# Side-chain replacements in a nanobody directed at ribonuclease H

Target, ribonuclease H from Cyanobacteriota (possibly one domain of the protein): MKITIYCDGSCSGNPGNGGYCAILKSEKFPPKTVNGYDPETTNNRMEIMAALAGLKALKYPCEVEIISDSQYLVNTMSKNWKRKVNMDLWQELDDIAKIHTITWTWVKRNSLPELEQCDRIAKEQSKTVSLAA

Starting nanobody (VHH): QGQLVESGGGLVQPGGSLRLSCADAGDTSDVFAMAWYRQAPGKERELVARIFDSGTTKYADFVKGRFTISRDNAKSTLYLQMNSLKPEDTAMYYCARITMEDWTSASYYWGQGTRVTVSA

Here is the predicted structure of the unmutated complex.
């Protein structure tokens, strides 16, 4: 059984209020959604956080396809692009990726309904921090 | 009362080869993955290799291309081809069948193991 994780991050500024979302799907279980926010962050950090949150929801080693519209995320993990910033998050992602067997797949923005749903949820999360003011 | 039976272990000289087998007589329709683990005396059980129901494989770093996991679905048998064996590969080798229960839990079913000894 392969697990698919659709992930997306959003940020209203650079830096600014951010949100992230991951949707986990398999052929055996109902879909699972994880999400969160960060009041001072960037788009790229939220893209990494979305993948982290999705993978952390799995409590045992899995075969996972991560689907993202972020070339920054996908190419860093699959093509070993140089890492100049966000080293804290990249280390955390490397550590959890060792547990699983992961395929990193890039897709165009707005090409999948699950990613559109992730985008909507991530934006809603970023607004939660704005409303707290 | 296992339905997993390992065989093919034994004594071999360094640099030698062994092929481990694991016969799985049970229903395999729910199998998420099968794996080989090993345990040397006084050490914790550790992953050697895993093969998912898709055929995708994962190896522990210490394997370094020396071992190959494979599965014959027609015979319901898991294999571990072990080449270039070293004394540090000496351990009890266990077959495992893994099923997913939900997003947060999996069940492991273990064989009784087969011993591999690598010494001159």
């Amino acid at each position: 059984m392969k697990i698919t994780i659709y992930c997306d991050g959003s940020c209203s500024g650079n830096p600014g209020n951010g949100g992230y979302c991951a949707i986990l799907k398999s052929e055996k279980f109902p879909p699972k959604t994880v999400n969160g926010y960060d009041p001072e962050t960037t788009n790229n950090r939220m893209e990494i956080m979305a993948a982290l949150a999705g993978l952390k929801a799995l409590k045992y080693p899995c075969e996972v396809e991560i689907i993202s519209d972020s070339q920054y995320l996908v190419n860093t993990m699959s093509k070993n692009w140089k890492r100049k910033v966000n080293m804290d998050l990249w280390q955390e992602l490397d550590d959890i990726a060792k547990i699983h067997t992961i395929t990193w797949t890039w897709v165009k923005r707005n090409s999948l309904p699950e990613l559109e749903q992730c985008d909507r949820i991530a934006k809603e999360q970023s607004k939660t921090v704005s409303l707290a003011a | 009362q296992g339905q997993l039976v390992e065989s093919g272990g034994g004594l071999v000289q360094p640099g030698g080869s062994l092929r481990l087998s694991c016969a799985d007589a049970g229903d395999t329709s729910d199998v998420f993955a099968m794996a080989w683990y090993r345990q040397a005396p006084g050490k914790e059980r550790e992953l050697v290799a895993r093969i998912f129901d898709s055929g995708t494989t994962k190896y522990a770093d210490f394997v370094k291309g020396r071992f190959t996991i494979s599965r014959d679905n027609a015979k319901s048998t898991l294999y571990l081809q072990m080449n270039s064996l070293k004394p540090e590969d000496t351990a009890m080798y266990y077959c495992a069948r893994i099923t997913m229960e939900d997003w947060t839990s999996a069940s492991y079913y273990w064989g009784q193991g087969t011993r591999v000894t690598v010494s001159a």

The site comprised the target's N-terminal Met1 and Ile3, the strand and loop residues from Leu24 to Lys32, the stretch from Ala57 to Glu63, and residues around His100. The nanobody's CDR1 lay against target Met1 and Cys62, and its CDR2 covered target Pro61 to Glu63 and their neighbours. CDR3 reached the surface around target Ile3, Phe29 and Tyr60.

Residues are numbered sequentially along each chain, not by an antibody scheme. Every structure and binding outcome described here was predicted by computation, not measured. Each mutant was compared with the parent sequence, meaning the best design at that point.

## 1. S54N

Binder Ser54, in CDR2, formed a hydrogen bond with target Glu63. With asparagine there, computed binding went down, and the parent sequence was retained. The mutant could not be placed reliably on the target; the longer amide may have fitted poorly where a short hydroxyl had reached the carboxylate.

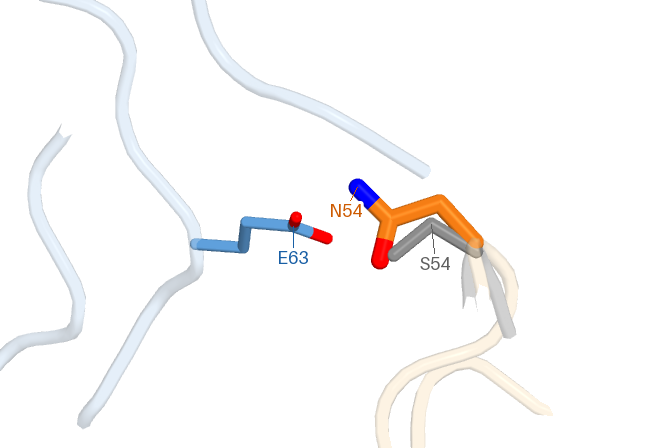
S54N superimposed on the parent's pose beside target Glu63, with the old side chain gray, the new one orange and the target blue. Each close-up shows one of several predicted models, with close polar atoms joined by dashes; only those that persist from model to model count as bonds in the text.

## 2. A106M

Methionine replaced binder Ala106, a CDR3 residue resting against target Tyr60. The predicted effect was neutral, and alanine stayed. Met106 touched the same tyrosine, while binder Phe52 lost contact with target Thr101. The extra length apparently found nothing useful to grip.

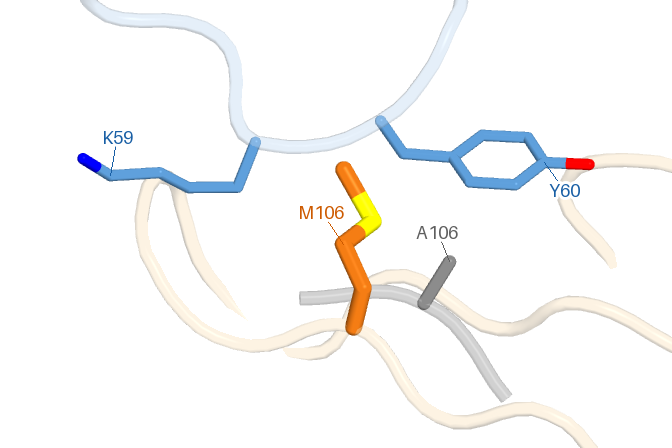
A106M with target Lys59 and Tyr60.

## 3. W103Y

Binder Trp103, in CDR3, sat among target Ile3, Leu24, Lys25, Ser26, Phe29, Lys32 and Leu58 and hydrogen-bonded to the Pro30 backbone. The tyrosine mutant was a better predicted binder and became the parent sequence.

Tyr103 kept all these contacts and added hydrogen bonds to the target backbone at Leu24, Ser26 and Phe29 and to the Ser26 side chain. Binder Phe32, Asp53 and Thr104 also gained packing against target Tyr60, Met1 and Lys32, respectively. The phenol probably suited a pocket that offered both nonpolar walls and polar backbone groups.

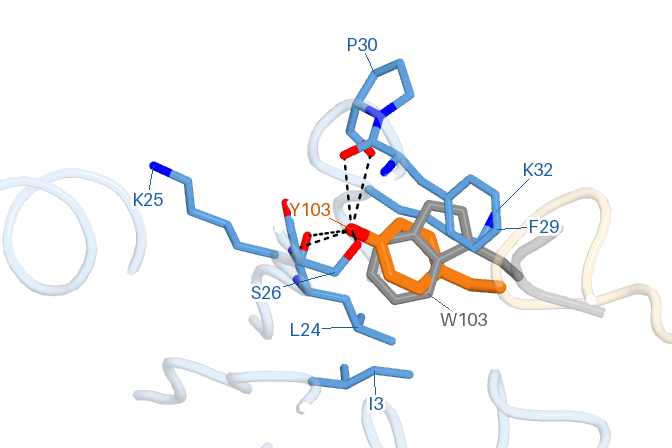
W103Y among target Ile3, Leu24, Lys25, Ser26, Phe29, Pro30 and Lys32.

## 4. Y103E

Glutamate took the place of binder Tyr103, which filled that pocket and bonded to the target backbone between Leu24 and Pro30. Computed binding fell steeply, and tyrosine was kept. No dependable model of the complex emerged. Removing the ring and forcing a charge into partly nonpolar surroundings were both likely costs.

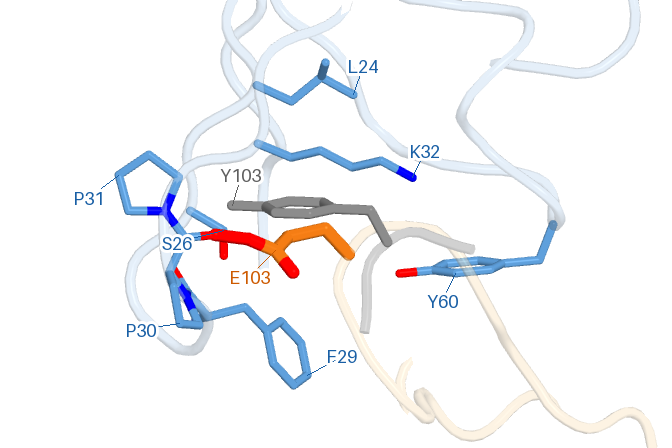
Y103E with target Leu24, Ser26, Phe29 to Lys32, and Tyr60.

## 5. D102G

Binder Asp102, in CDR3, only grazed target Phe29 before its replacement by glycine. The predicted effect was positive, and D102G was carried forward with W103Y. The Gly102 backbone formed a hydrogen bond with target Tyr60, although binder Thr104 no longer packed against target Lys32. Glycine's flexibility may have let the loop turn its backbone toward the tyrosine, at the price of a side chain that touched little.

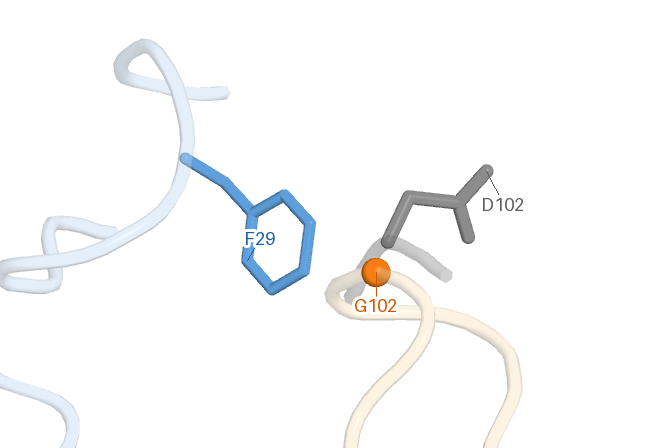
D102G beside target Phe29.

## 6. S105Y

Binder Ser105, in CDR3, made marginal contact with target Tyr60 and was changed to tyrosine. This mutant was a much poorer predicted binder and was dropped. The new ring likewise only brushed Tyr60, and binder Tyr103 lost its bond to the target Leu24 backbone. These small changes did not explain so large a decline.

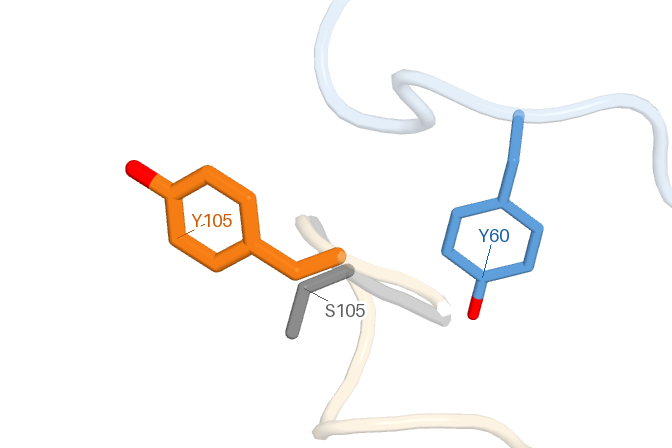
S105Y beside target Tyr60.

## 7. Y103I

Isoleucine replaced binder Tyr103, with its broad packing and hydrogen bonds around target Ser26 and Phe29. Computed binding went down, so the parent sequence stood.

Ile103 still touched target Ile3 and Leu24 to Ser26, but lost Phe29, Lys32, Leu58 and the pocket's hydrogen bonds. Its backbone took over the bond to target Tyr60 from binder Gly102. Binder Thr104 gained contacts with target Lys32, Ala57 and the Lys59 backbone, while binder Met100 lost target Ile3. The loop seemed to rearrange without making up for a partly emptied pocket.

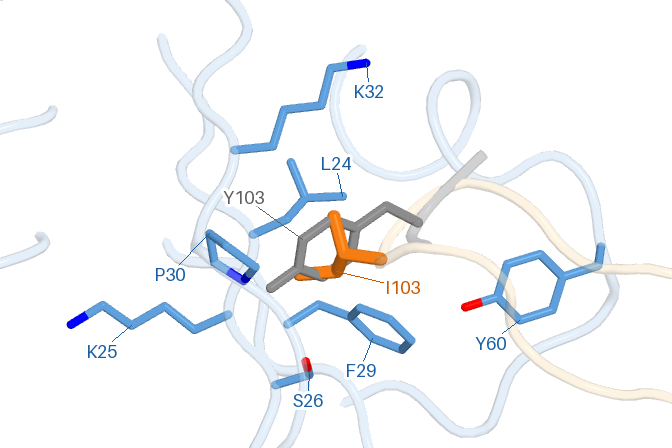
Y103I with target Leu24 to Ser26, Phe29, Pro30, Lys32 and Tyr60.

## 8. F32L

Binder Phe32, in CDR1, lay across target Met1, Tyr60 and Cys62. Leucine had a negative predicted effect and was not adopted. It reached only Tyr60, and binder Asp53 stopped packing against target Met1. A flat aromatic ring probably spanned this patch more fully than a smaller, branched chain.

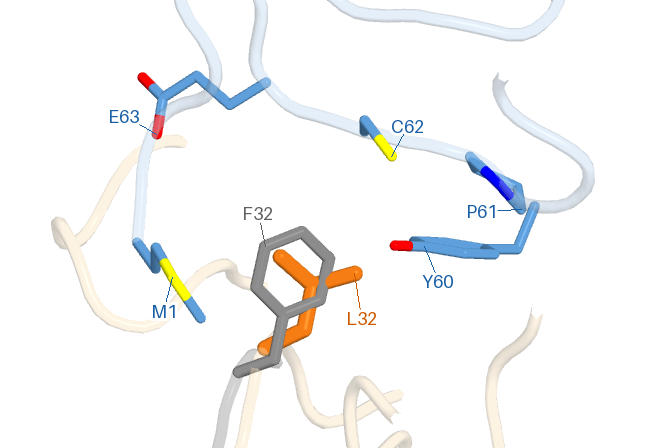
F32L with target Met1 and Tyr60 to Glu63.

## 9. Y103W

This replacement restored tryptophan at binder position 103, now beside Gly102, where tyrosine had bonded to target Leu24, Ser26, Phe29 and Pro30. The predicted effect was strongly negative, and Tyr103 remained. Tryptophan packed against the same residues but kept only the bond to the Pro30 backbone. As in mutant 3, the comparison suggested that tyrosine's advantage lay in its polar contacts.

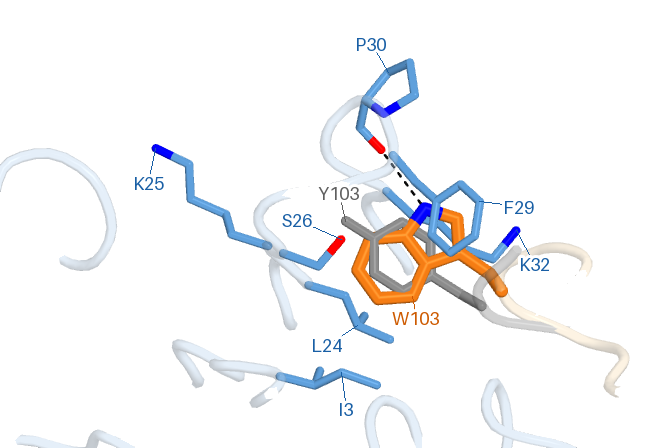
Y103W among target Ile3, Leu24 to Ser26, Phe29, Pro30 and Lys32.

## 10. F32Y

Tyrosine added a hydroxyl to binder Phe32, whose ring contacted target Met1, Tyr60 and Cys62. Computed binding went up, and F32Y joined the parent sequence.

Tyr32 preserved the ring's contacts and formed a hydrogen bond with the target Glu63 backbone. Binder Phe52 gained contact with target Thr101, while binder Tyr103 lost its bond to target Leu24. The benefit plausibly came from adding a polar anchor without giving up aromatic packing.

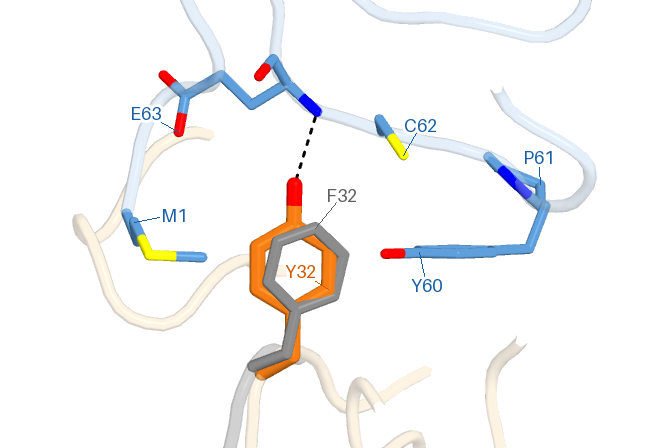
F32Y with target Met1 and Tyr60 to Glu63.

## 11. A106D

Binder Ala106, in contact with target Tyr60, was changed to aspartate. The mutant was a far poorer predicted binder and was discarded. Asp106 still lay against Tyr60, and binder Tyr103 regained its bond to target Leu24, so lost contacts were not the explanation. A carboxylate partly shielded from water by the ring may have paid a penalty that alanine and methionine avoided.

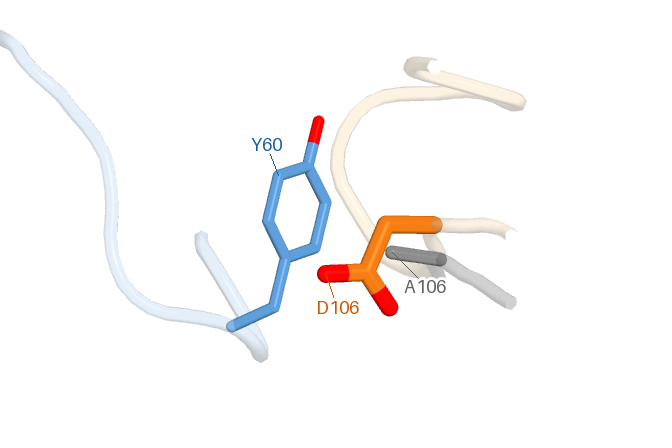
A106D beside target Tyr60.

## 12. Y32S

Serine replaced binder Tyr32, which covered target Met1, Tyr60 and Cys62 and bonded to the Glu63 backbone. Computed binding declined, leaving the parent sequence unchanged. Ser32 scarcely reached Met1, and binder Asp53 lost its packing there, although binder Tyr103 recovered its bond to target Leu24. A hydroxyl was apparently of little use without the ring to cover the surface and position it.

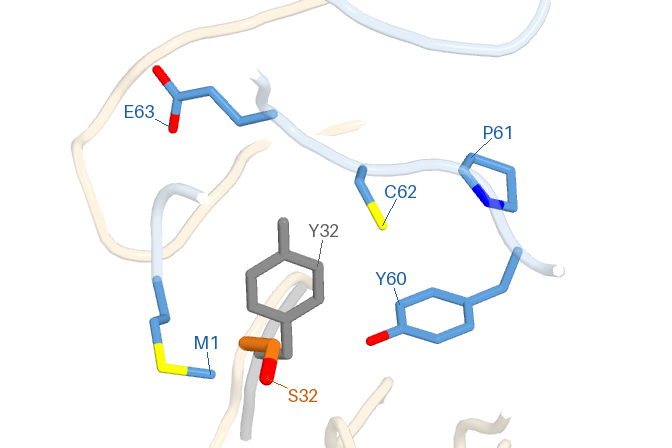
Y32S with target Met1 and Tyr60 to Glu63.

## 13. Y103D

Binder Tyr103 occupied its pocket, bonding to target Ser26, Phe29 and Pro30. Aspartate there had a large negative predicted effect and was not kept. The mutant's position on the target was uncertain. Together with glutamate, it suggested that this pocket was ill suited to an acidic group in place of a ring.

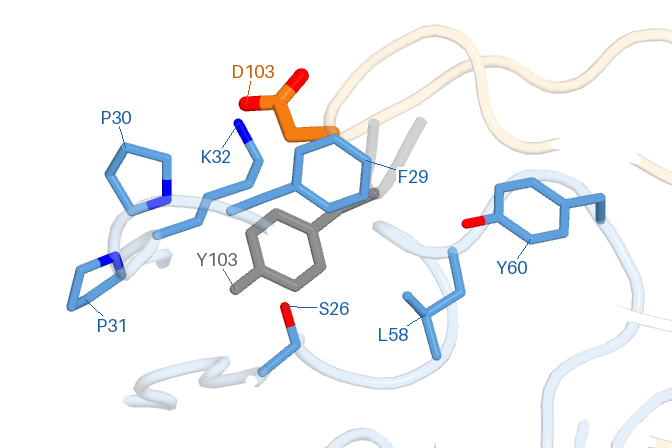
Y103D superimposed on the parent's pose, with target Ser26, Phe29 to Lys32, Leu58 and Tyr60.

## 14. D53S

Binder Asp53, in CDR2, packed against target Met1 and bonded to its backbone, while lying near the like charge of target Glu63. With serine, computed binding dropped sharply, and aspartate was retained. Ser53 kept the hydrogen bond and removed the possible repulsion, but lost the packing. The carboxylate may also have been attracted to the positive amino terminus of the modelled target chain.

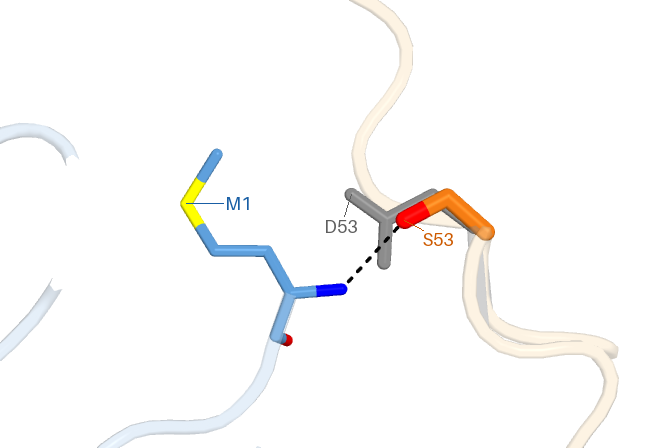
D53S beside target Met1.

## 15. T104S

Binder Thr104, in CDR3, leaned on target Lys59 and was trimmed to serine. Computed binding was essentially unchanged, and threonine stayed. Ser104 made only glancing contact with target Lys32, Ala57, Lys59 and Tyr60, while binder Tyr103 regained its bond to target Leu24. The threonine methyl group appeared to contribute little.

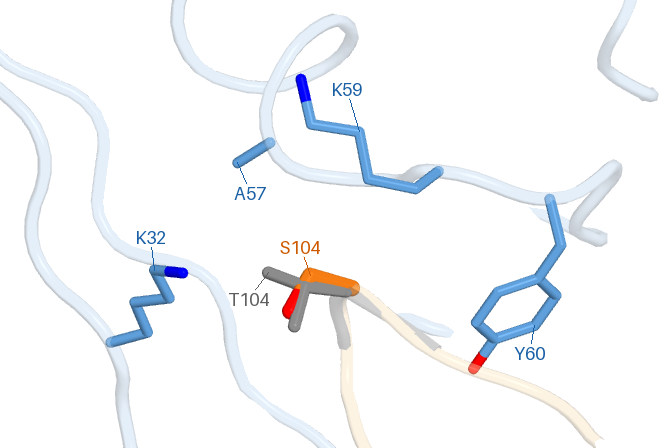
T104S with target Lys32, Ala57, Lys59 and Tyr60.

## 16. T104Q

The longer glutamine replaced binder Thr104 at its contact with target Lys59. The mutant was a comparable predicted binder and did not displace the parent sequence. Gln104 packed against target Lys32 and Lys59 and bonded to the Ala57 backbone. The cost of ordering a flexible side chain may have offset the added contacts.

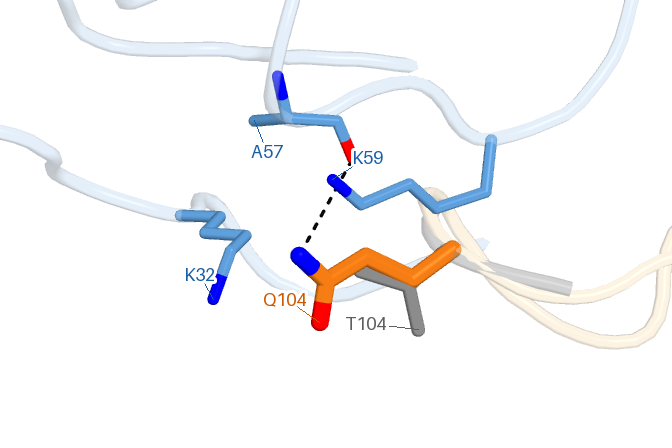
T104Q with target Lys32, Ala57 and Lys59.

## The resulting design and the target's preferences

The best design combined F32Y, D102G and W103Y. It was a far better predicted binder than the starting nanobody, and its interface was modelled with confidence.

Final sequence: QGQLVESGGGLVQPGGSLRLSCADAGDTSDVYAMAWYRQAPGKERELVARIFDSGTTKYADFVKGRFTISRDNAKSTLYLQMNSLKPEDTAMYYCARITMEGYTSASYYWGQGTRVTVSA

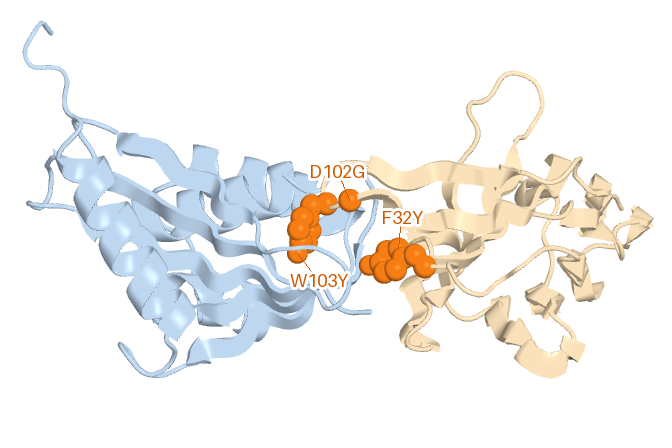
The final complex, with the target pale blue, the binder pale orange and the replacements F32Y, D102G and W103Y as orange spheres.

The predictions favored two binder tyrosines that combined ring packing with hydrogen bonds to the target backbone. Tyr103 filled the pocket around target Leu24 to Lys32, where tryptophan, isoleucine and acidic residues all did worse. Tyr32 bridged target Met1, Tyr60 and Cys62, a patch that leucine and serine failed to span.

They also favored glycine over aspartate at binder position 102, whose backbone then reached target Tyr60. In CDR2, they preferred Asp53 against target Met1 and the short Ser54 beside target Glu63. Binder Arg50, Phe52, Thr56, Lys58 and Met100 completed the interface but were not varied.

Binder position 104 tolerated neutral polar side chains of different lengths, and position 106 accepted nonpolar alanine or methionine. Near target Tyr60, the predictions argued against a negative charge at binder position 106 and a bulky ring at 105.